Side-chain swaps in a minibinder against a Marinobacter AraC/XylS-type protein

The surface covered by the binder was a largely helical face, mixing hydrophobic and charged side chains, of an HTH araC/xylS-type domain-containing protein from Marinobacter sp. C1S70. Every structure and binding outcome described here came from computation rather than experiment.

Target sequence: MPLKGSPAPKSEANLEFLVARTRCHRKPGNLEADETAMQVRELIMSQPGRPCNTENIARRLDISPRTLRQHLASAGTSFRELRNEIRESFATLYLKDTNVPLESISEKLGFSDQAGFTKAYRSWTGTTPGDVRRQARSKK

Starting binder sequence: SRSRREFKEVFRIIRRLLKEIKENGGGKDEEVIKKIEEFLKELAKESPYLARLVKEFLKWILQ

Folding the sequences together gives this model.
């Protein structure tokens, strides 16, 4: 249900509504694999443009790289999938919700150039950063 | 997965905060900053994890 594209109420500008929607996050029943995935997402998101790998992350979590891979697989994901998901989400937010130039977005996410960013973004989403930005601006 | 749902919620929150910032002077309005800080305090009571993610991401975007 939180994953559905429910329309936000038009009069909804209340930040407390957003807090209420996050309460499902507090439910008991965290699996160790799910908790590991949460921790990995937090580490990647704190430095979204910084290169990182499973060895760096495993060291930060005080577990072996093998254990990290096992936990992520049990959670239905991998380090590469989490990193790409996070980078794609950051890119899309910059494209739709800011005026940051494409070259700057590329740099913020750790790409060596805009062409590499465009290729990665297309592989993640099926469309280009330029098209996403244009569509977001025209829907205003 | 629960982790993915929580991650998507962070981005929903950030979008609304960025919209608020944009509509109220681009992040330099002291009243908007105070409102965001109050929101983060309330969010942290419910989910310290989400509050940390939102706070770190906002710092990164707004620099």
């Amino acid at each position: 249900m939180p994953l559905k594209g429910s329309p936000a109420p038009k009069s909804e500008a209340n930040l407390e509504f957003l807090v209420a929607r996050t309460r499902c996050h507090r439910k008991p029943g965290n699996l160790e694999a799910d908790e590991t995935a949460m921790q990995v997402r937090e580490l990647i998101m704190s430095q979204p443009g910084r290169p990182c790998n499973t060895e760096n992350i495993a060291r930060r979590l005080d577990i072996s790289p093998r254990t990290l891979r096992q936990h992520l697989a049990s959670a239905g994901t991998s380090f590469r999938e989490l990193r790409n998901e996070i980078r794609e989400s950051f890119a899309t937010l910059y494209l739709k919700d800011t005026n940051v130039p494409l070259e700057s977005i590329s740099e913020k996410l750790g790409f060596s150039d805009q062409a590499g960013f465009t290729k990665a973004y297309r592989s993640w989403t099926g469309t280009t950063p330029g098209d996403v930005r244009r569509q977001a601006r025209s829907k205003k | 997965s629960r982790s993915r749902r929580e991650f998507k919620e962070v981005f929903r929150i950030i979008r609304r905060l960025l919209k608020e910032i944009k509509e109220n002077g681009g992040g330099k309005d002291e009243e908007v900053i105070k409102k965001i800080e109050e929101f983060l305090k309330e969010l942290a009571k419910e989910s310290p994890y989400l509050a940390r993610l939102v706070k770190e991401f906002l710092k990164w975007i707004l620099q």

The 63-residue binder had three helices. In helix 1, Phe7 and Phe11 lay against the target around Met45 and Ser89, and Ser3 hydrogen-bonded to target Arg41. In helix 3, Leu53, Phe57, Trp60 and Ile61 together covered target Met45, Phe90, Leu93 and Tyr94. Helix 2 met the target's N-terminal region. Each design was made from and compared with the best one so far, termed the parent, which was initially the starting binder.

The thing to know about p.Arg2Phe + p.Glu9Asp + p.Glu46Ala is that it weakened the predicted interaction with the target. In the parent, Arg2 in helix 1 and Glu46 in helix 2 formed salt bridges with target Asp34 and Arg23, respectively, while Glu9 only grazed the target. Neither phenylalanine nor alanine can form such a bridge, but the design could not be placed reliably on the target, and no single swap could be blamed.

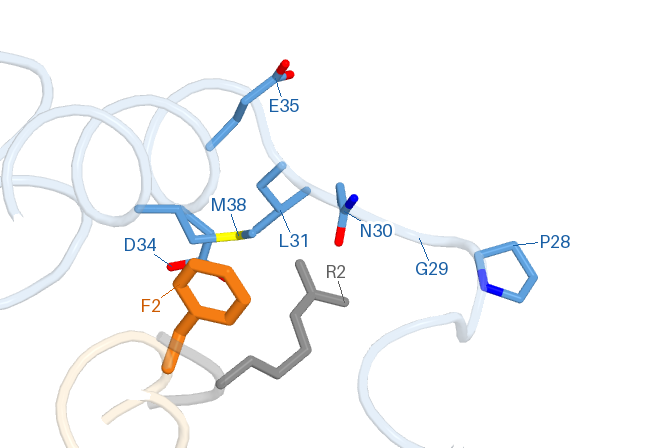
The p.Arg2Phe swap laid onto the parent's pose near target Asp34, Glu35 and Met38, with the old side chain in gray, the new one in orange and target residues in blue. Only one of the repeated predictions is pictured each time, with dashes for its possible hydrogen bonds; the text goes by what most predictions agree on, which may be fewer bonds.

The modelled interface after p.Leu53His + p.Phe57Glu + p.Trp60Gln was plausibly less stable. These helix 3 residues had covered a mostly hydrophobic stretch of the target: Leu53 lay against Glu42 and Met45, Phe57 against Phe90 and Leu93, and Trp60 against Pro48, Phe90, Tyr94 and Lys108. No dependable pose emerged, perhaps because polar groups are costly to bury against such a surface.

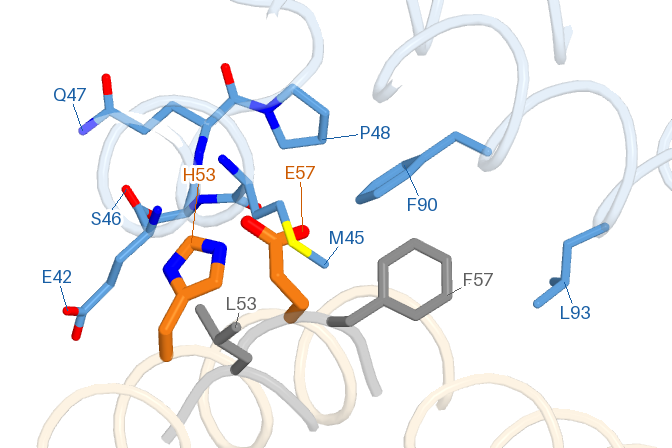
The p.Leu53His and p.Phe57Glu swaps laid onto the parent's pose, with target Glu42, Met45, Phe90 and Leu93.

When introduced into this binder, p.Ser3Ile impaired predicted binding. Ser3, near the start of helix 1, had hydrogen-bonded to target Arg41, and without it the binder's placement became uncertain. Isoleucine is bulkier and has no hydroxyl, so this lone swap suggested that the site suited a small polar residue.

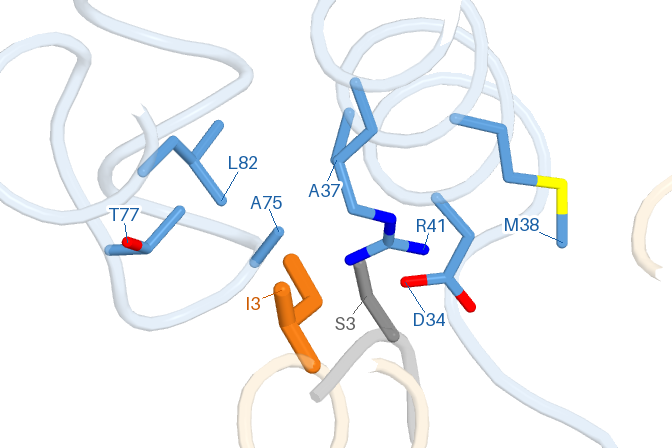
The p.Ser3Ile swap beside target Asp34, Ala37, Met38 and Arg41.

The p.Arg2His + p.Arg15Tyr + p.Phe39Tyr change was predicted to hurt binding. Binder Arg2 and Arg15 had formed salt bridges with target Asp34 and Asp97, and Phe39 in helix 2 had rested on target Leu15 and Leu18. Lost charge pairing or a new hydroxyl beside the leucines may have contributed, but the model was too uncertain to tell.

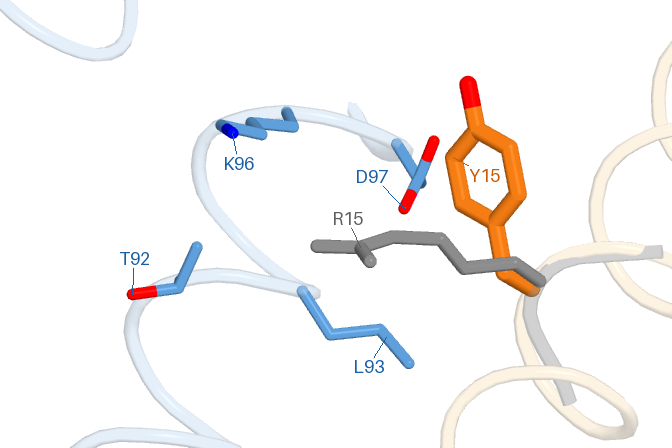
The p.Arg15Tyr swap laid onto the parent's pose, near target Leu93, Lys96 and Asp97.

The notable point about p.Glu56Lys was that it left the predicted interaction about the same. Glu56 in helix 3 had no lasting target contact, whereas lysine formed a salt bridge with target Glu42. The pose also shifted, and binder Phe39 lost its packing against target Leu15, as did binder Glu46 against target Val19 and Arg23. Gain and losses may have cancelled, and the swap was not kept.

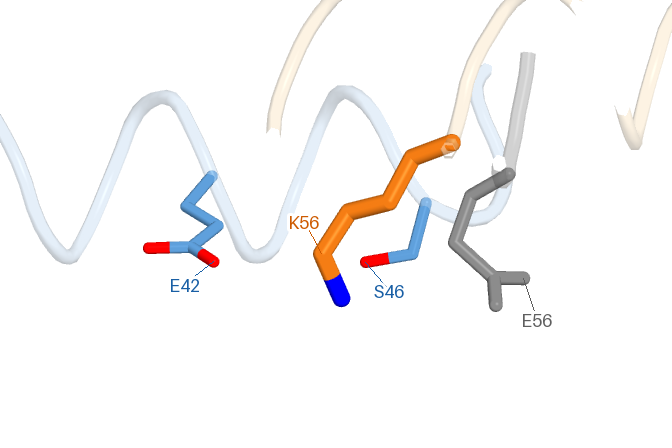
The p.Glu56Lys swap with target Glu42 and Ser46.

After p.Phe7Asn + p.Lys8Trp + p.Phe11Glu, the computed interface was plausibly less stable. In helix 1, Phe7 had sat among target Arg41, Met45, Glu85, Ile86 and Ser89, and Phe11 against Met45, Ser89, Phe90 and Leu93, while Lys8 had no regular partner. The new contacts could not be determined. Exchanging both rings for polar groups probably removed useful packing, although an effect of the tryptophan could not be excluded.

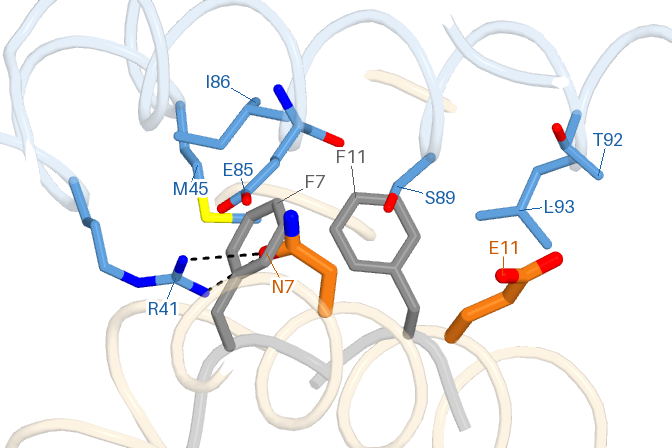
The p.Phe7Asn and p.Phe11Glu swaps facing target Arg41, Met45, Ile86, Ser89 and Leu93.

Introduced into the parent, p.Arg15Tyr + p.Leu17Phe + p.Leu50Arg impaired modelled binding. Binder Arg15 had paired with target Asp97, Leu17 had touched target Leu15, and Leu50 in helix 3 had touched target Thr22. The swaps removed a salt bridge, enlarged one leucine and replaced another with a charged residue. Any of these might explain why the design found no convincing position on the target.

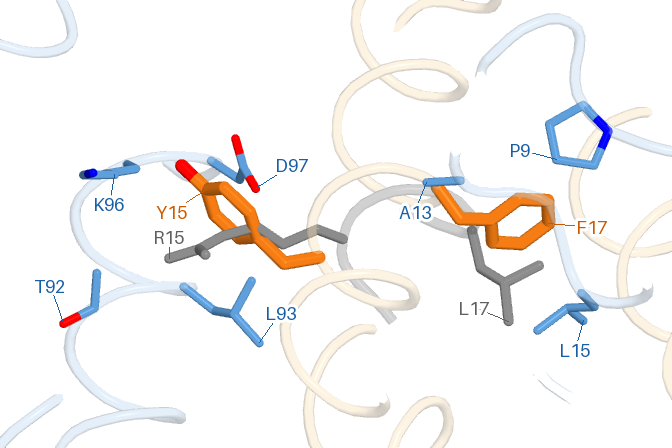
The p.Arg15Tyr and p.Leu17Phe swaps with target Leu15, Leu93, Lys96 and Asp97.

The p.Arg12His change was roughly neutral for predicted binding. Arg12 in helix 1 had been close to the similarly charged target Arg21, which histidine only brushed. Any relief from repulsion may have been offset by loss of the salt bridge between binder Arg2 and target Asp34. The parent was retained.

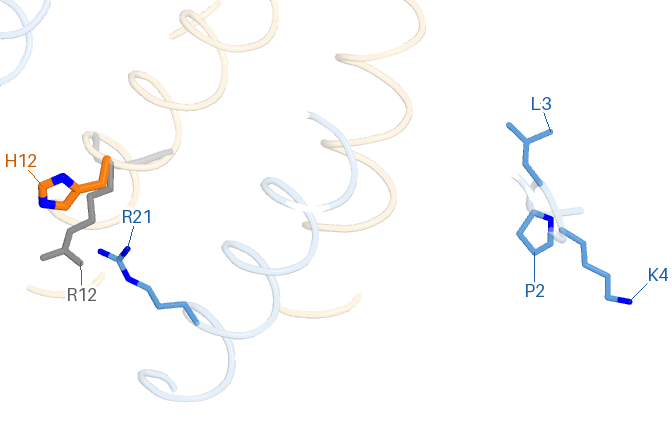
The p.Arg12His swap near target Leu3, Lys4 and Arg21.

The main finding for p.Arg5Ile was that it weakened the computed interaction. Arg5 in helix 1 had made no persistent contact with the target, and the new design gave no trustworthy pose, so the contacts did not explain this result.

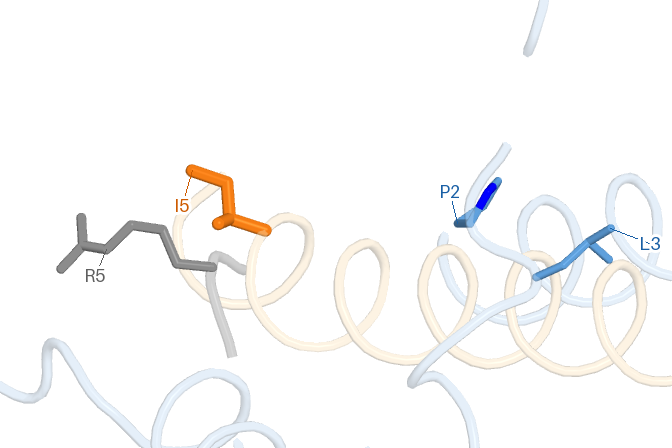
The p.Arg5Ile swap with target Pro2 and Leu3.

The predicted interface after p.Glu46Gln + p.Leu53Asn + p.Trp60Met was plausibly less stable. Glutamine removed the charge that had paired binder Glu46 with target Arg23, asparagine put a polar group where Leu53 had met target Met45, and methionine replaced the ring that had lain against target Phe90 and Tyr94. The resulting complex was poorly defined, and these possible costs could not be separated.

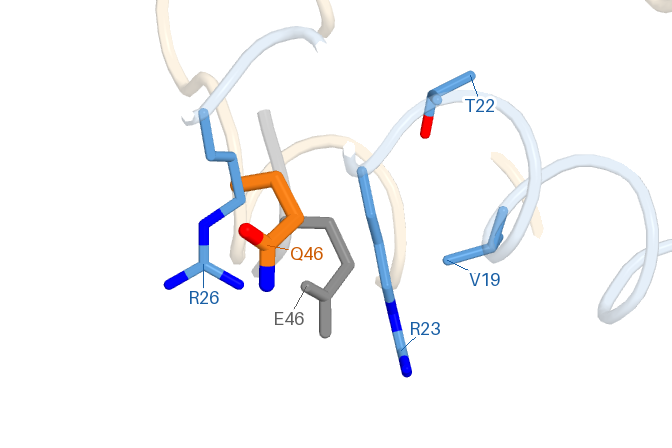
The p.Glu46Gln swap laid onto the parent's pose, beside target Val19, Thr22, Arg23 and Arg26.

When made in this binder, p.Arg4Phe + p.Phe11Leu + p.Ser47Leu was predicted to impair binding. Arg4 in helix 1 had formed a salt bridge with target Glu85 despite lying near target Arg41. Binder Phe11 had reached target Phe90 and Leu93, and the loop residue Ser47 had no stable contact. Losing the bridge or exposing new hydrophobic groups may have mattered, but there was no reliable pose to confirm either.

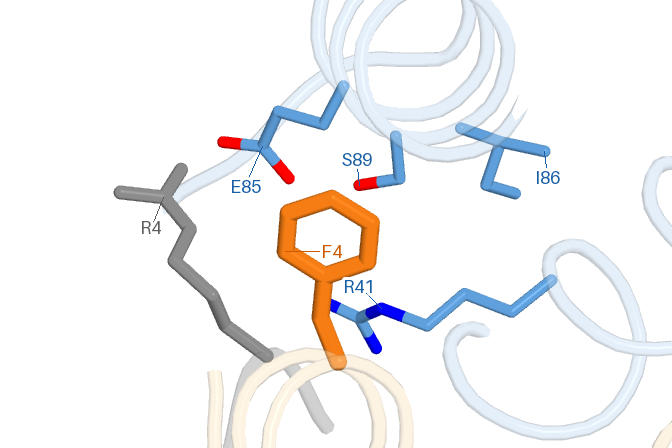
The p.Arg4Phe swap with target Arg41, Glu85, Ile86 and Ser89.

The p.Phe7Tyr + p.Phe11Val + p.Trp60Phe change helped predicted binding, and this design became the parent. Tyr7 preserved most of the earlier ring's packing and hydrogen-bonded to target Ser89, which the smaller Val11 scarcely reached. Phe60 kept the tryptophan's partners, added target Leu109 and made a backbone hydrogen bond with target Tyr94. Elsewhere, binder Leu18 gained contact with target Asp97, while Arg2 lost its bridge to target Asp34 and Glu46 its contact with target Val19. A better fit at positions 7 and 60 plausibly outweighed the packing lost at 11, although no swap was tested alone.

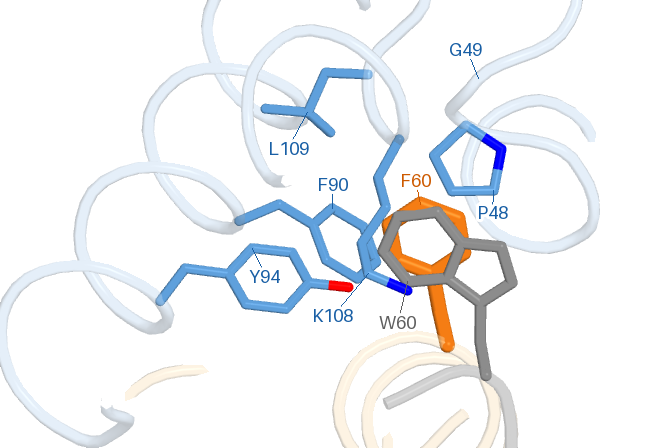
The p.Trp60Phe swap among target Pro48, Phe90, Tyr94, Lys108 and Leu109.

The thing to know about p.Asn24Lys is that it greatly weakened the predicted interaction. Asn24, in the loop after helix 1, had not engaged the target consistently, and the lysine design could not be positioned with confidence. The contacts offered no explanation. Asparagine can adopt turn conformations that most residues disfavor, so an effect on the binder's fold was one possibility.

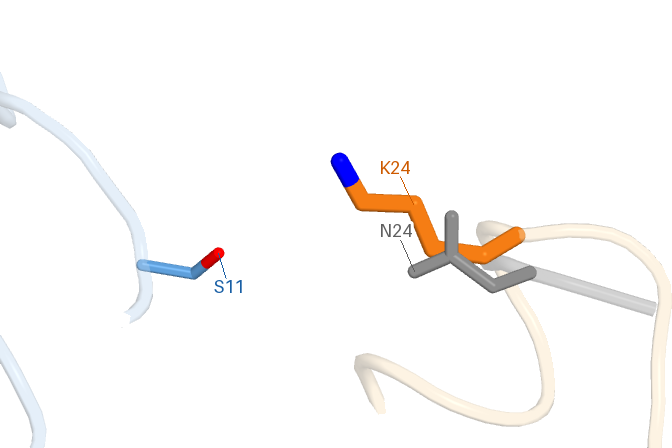
The p.Asn24Lys swap with target Ser11.

The modelled interface after p.Glu56Lys, now made in the new parent, was plausibly more stable, and the swap was carried forward. Here Glu56 had rested against target Ser46. Lysine instead lay against target Glu42, and binder Ile61 gained contact with target Leu93. A positive side chain probably suited the acidic neighbor, and this time no contacts were lost elsewhere, which may explain the difference from the earlier neutral result.

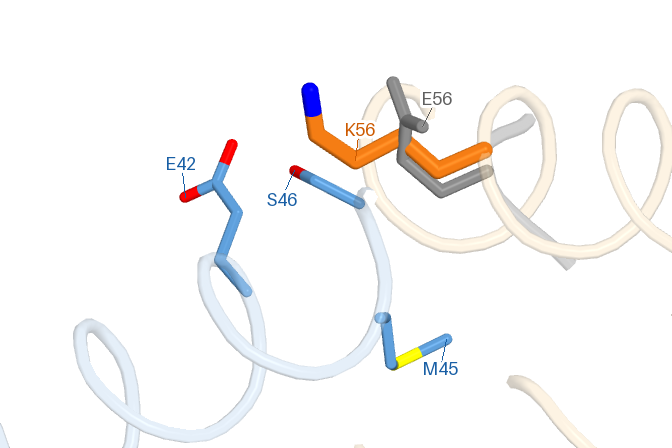
The p.Glu56Lys swap with target Glu42, Met45 and Ser46.

When introduced into this parent, p.Ser3Pro severely impaired computed binding. Ser3 had touched target Ala37 and hydrogen-bonded to Arg41, whereas proline held no lasting contact. The pose shifted, and new packing between binder Tyr7 and target Ser89 evidently did not compensate. Like isoleucine, proline lacks a hydroxyl, which again pointed to the value of the bond to Arg41.

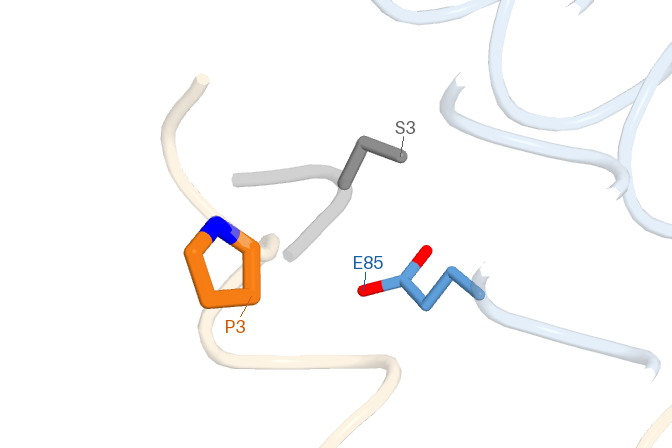
The p.Ser3Pro swap, with the old binder laid onto the new pose and target Glu85 drawn.

The p.Ile14Ser + p.Arg15His + p.Gln63Asn change greatly helped predicted binding, and all three swaps were kept. In this parent, Arg15 in helix 1 had lain against target Leu93, close to the positive Lys96. His15 instead sat against target Asp97 and hydrogen-bonded to it. Ser14 only skimmed target Leu93, where isoleucine had packed, and the terminal Asn63 lost glutamine's backbone hydrogen bond with target Lys108. Binder Lys22 reached target Asp97, and target Met45 gained contact with binder Lys56 while losing it with Tyr7. A shorter, mostly neutral histidine may have engaged Asp97 without repelling Lys96, but the gain could be assigned only to the set.

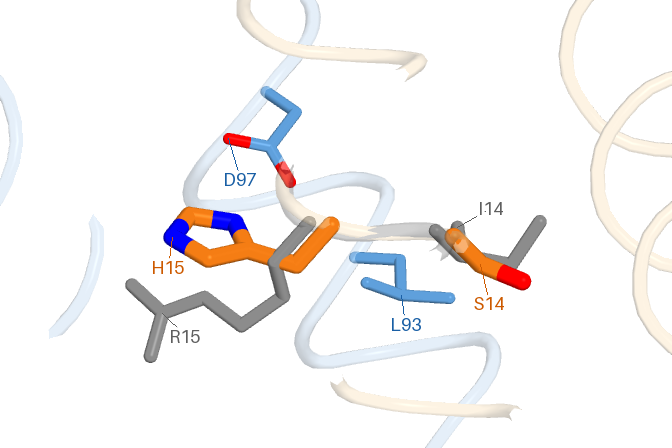
The p.Arg15His and p.Ile14Ser swaps near target Leu93 and Asp97, with the old binder laid onto the new pose.

The main finding for p.Tyr7Lys + p.Glu46Gln + p.Phe57Gln was that it greatly weakened the modelled interaction. Binder Tyr7 had lain against target Arg41, Glu85 and Ile86 while bonding to Ser89, and Phe57 had covered target Met45, Ser89, Phe90 and Leu93. Binder Glu46 no longer had a steady partner. No credible pose was obtained. Loss of the two rings, together with a new positive charge near Arg41, seemed the likeliest cause.

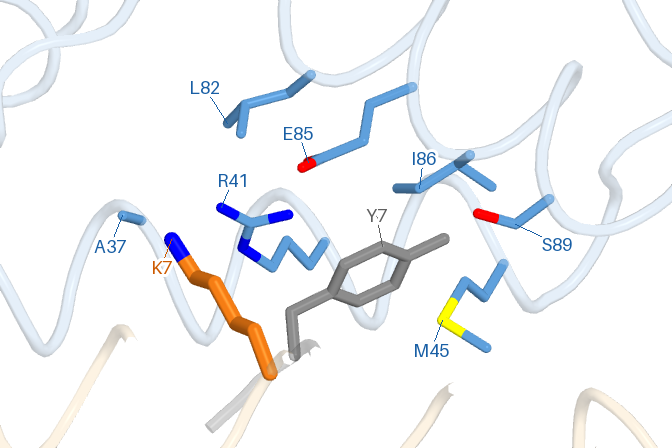
The p.Tyr7Lys swap laid onto the parent's pose, among target Arg41, Met45, Glu85, Ile86 and Ser89.

The best design overall carried p.Phe7Tyr + p.Phe11Val + p.Ile14Ser + p.Arg15His + p.Glu56Lys + p.Trp60Phe + p.Gln63Asn. It was predicted to bind far better than the starting binder, through a confidently modelled interface formed by helices 1 and 3.

Final binder sequence: SRSRREYKEVVRISHRLLKEIKENGGGKDEEVIKKIEEFLKELAKESPYLARLVKKFLKFILN

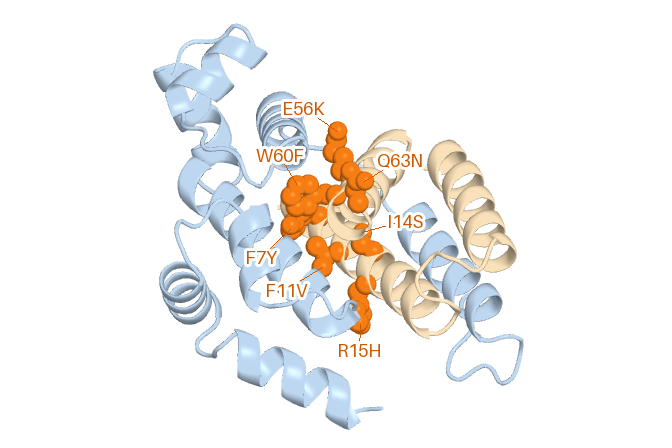
The whole final complex, with the target in pale blue, the binder in pale orange and side chains that differ from the start as orange spheres.

Overall, the predictions favored a hydrophobic helix 3 face, with Leu53, Phe57, Phe60 and Ile61 covering target Met45, Pro48, Phe90, Leu93, Tyr94 and Leu109. At its edge they favored positive side chains, Arg52 and Lys56, beside target Glu42, with binder Tyr49 bonded to the backbone of target Met38. In helix 1 they favored hydrogen-bonding residues: a small serine at 3 for target Arg41, an aromatic tyrosine at 7 for target Ser89, and histidine at 15 for target Asp97, supported by binder Leu18 and Lys22. Smaller residues at 11 and 14 were accommodated alongside other swaps. The predictions argued against isoleucine or proline at 3 and, on the evidence of combined swaps, against trading the rings at 7, 57 and 60 or the leucine at 53 for nonaromatic polar or charged residues. They also disfavored isoleucine at 5 and lysine at 24, so a position without target contacts was not necessarily free to change.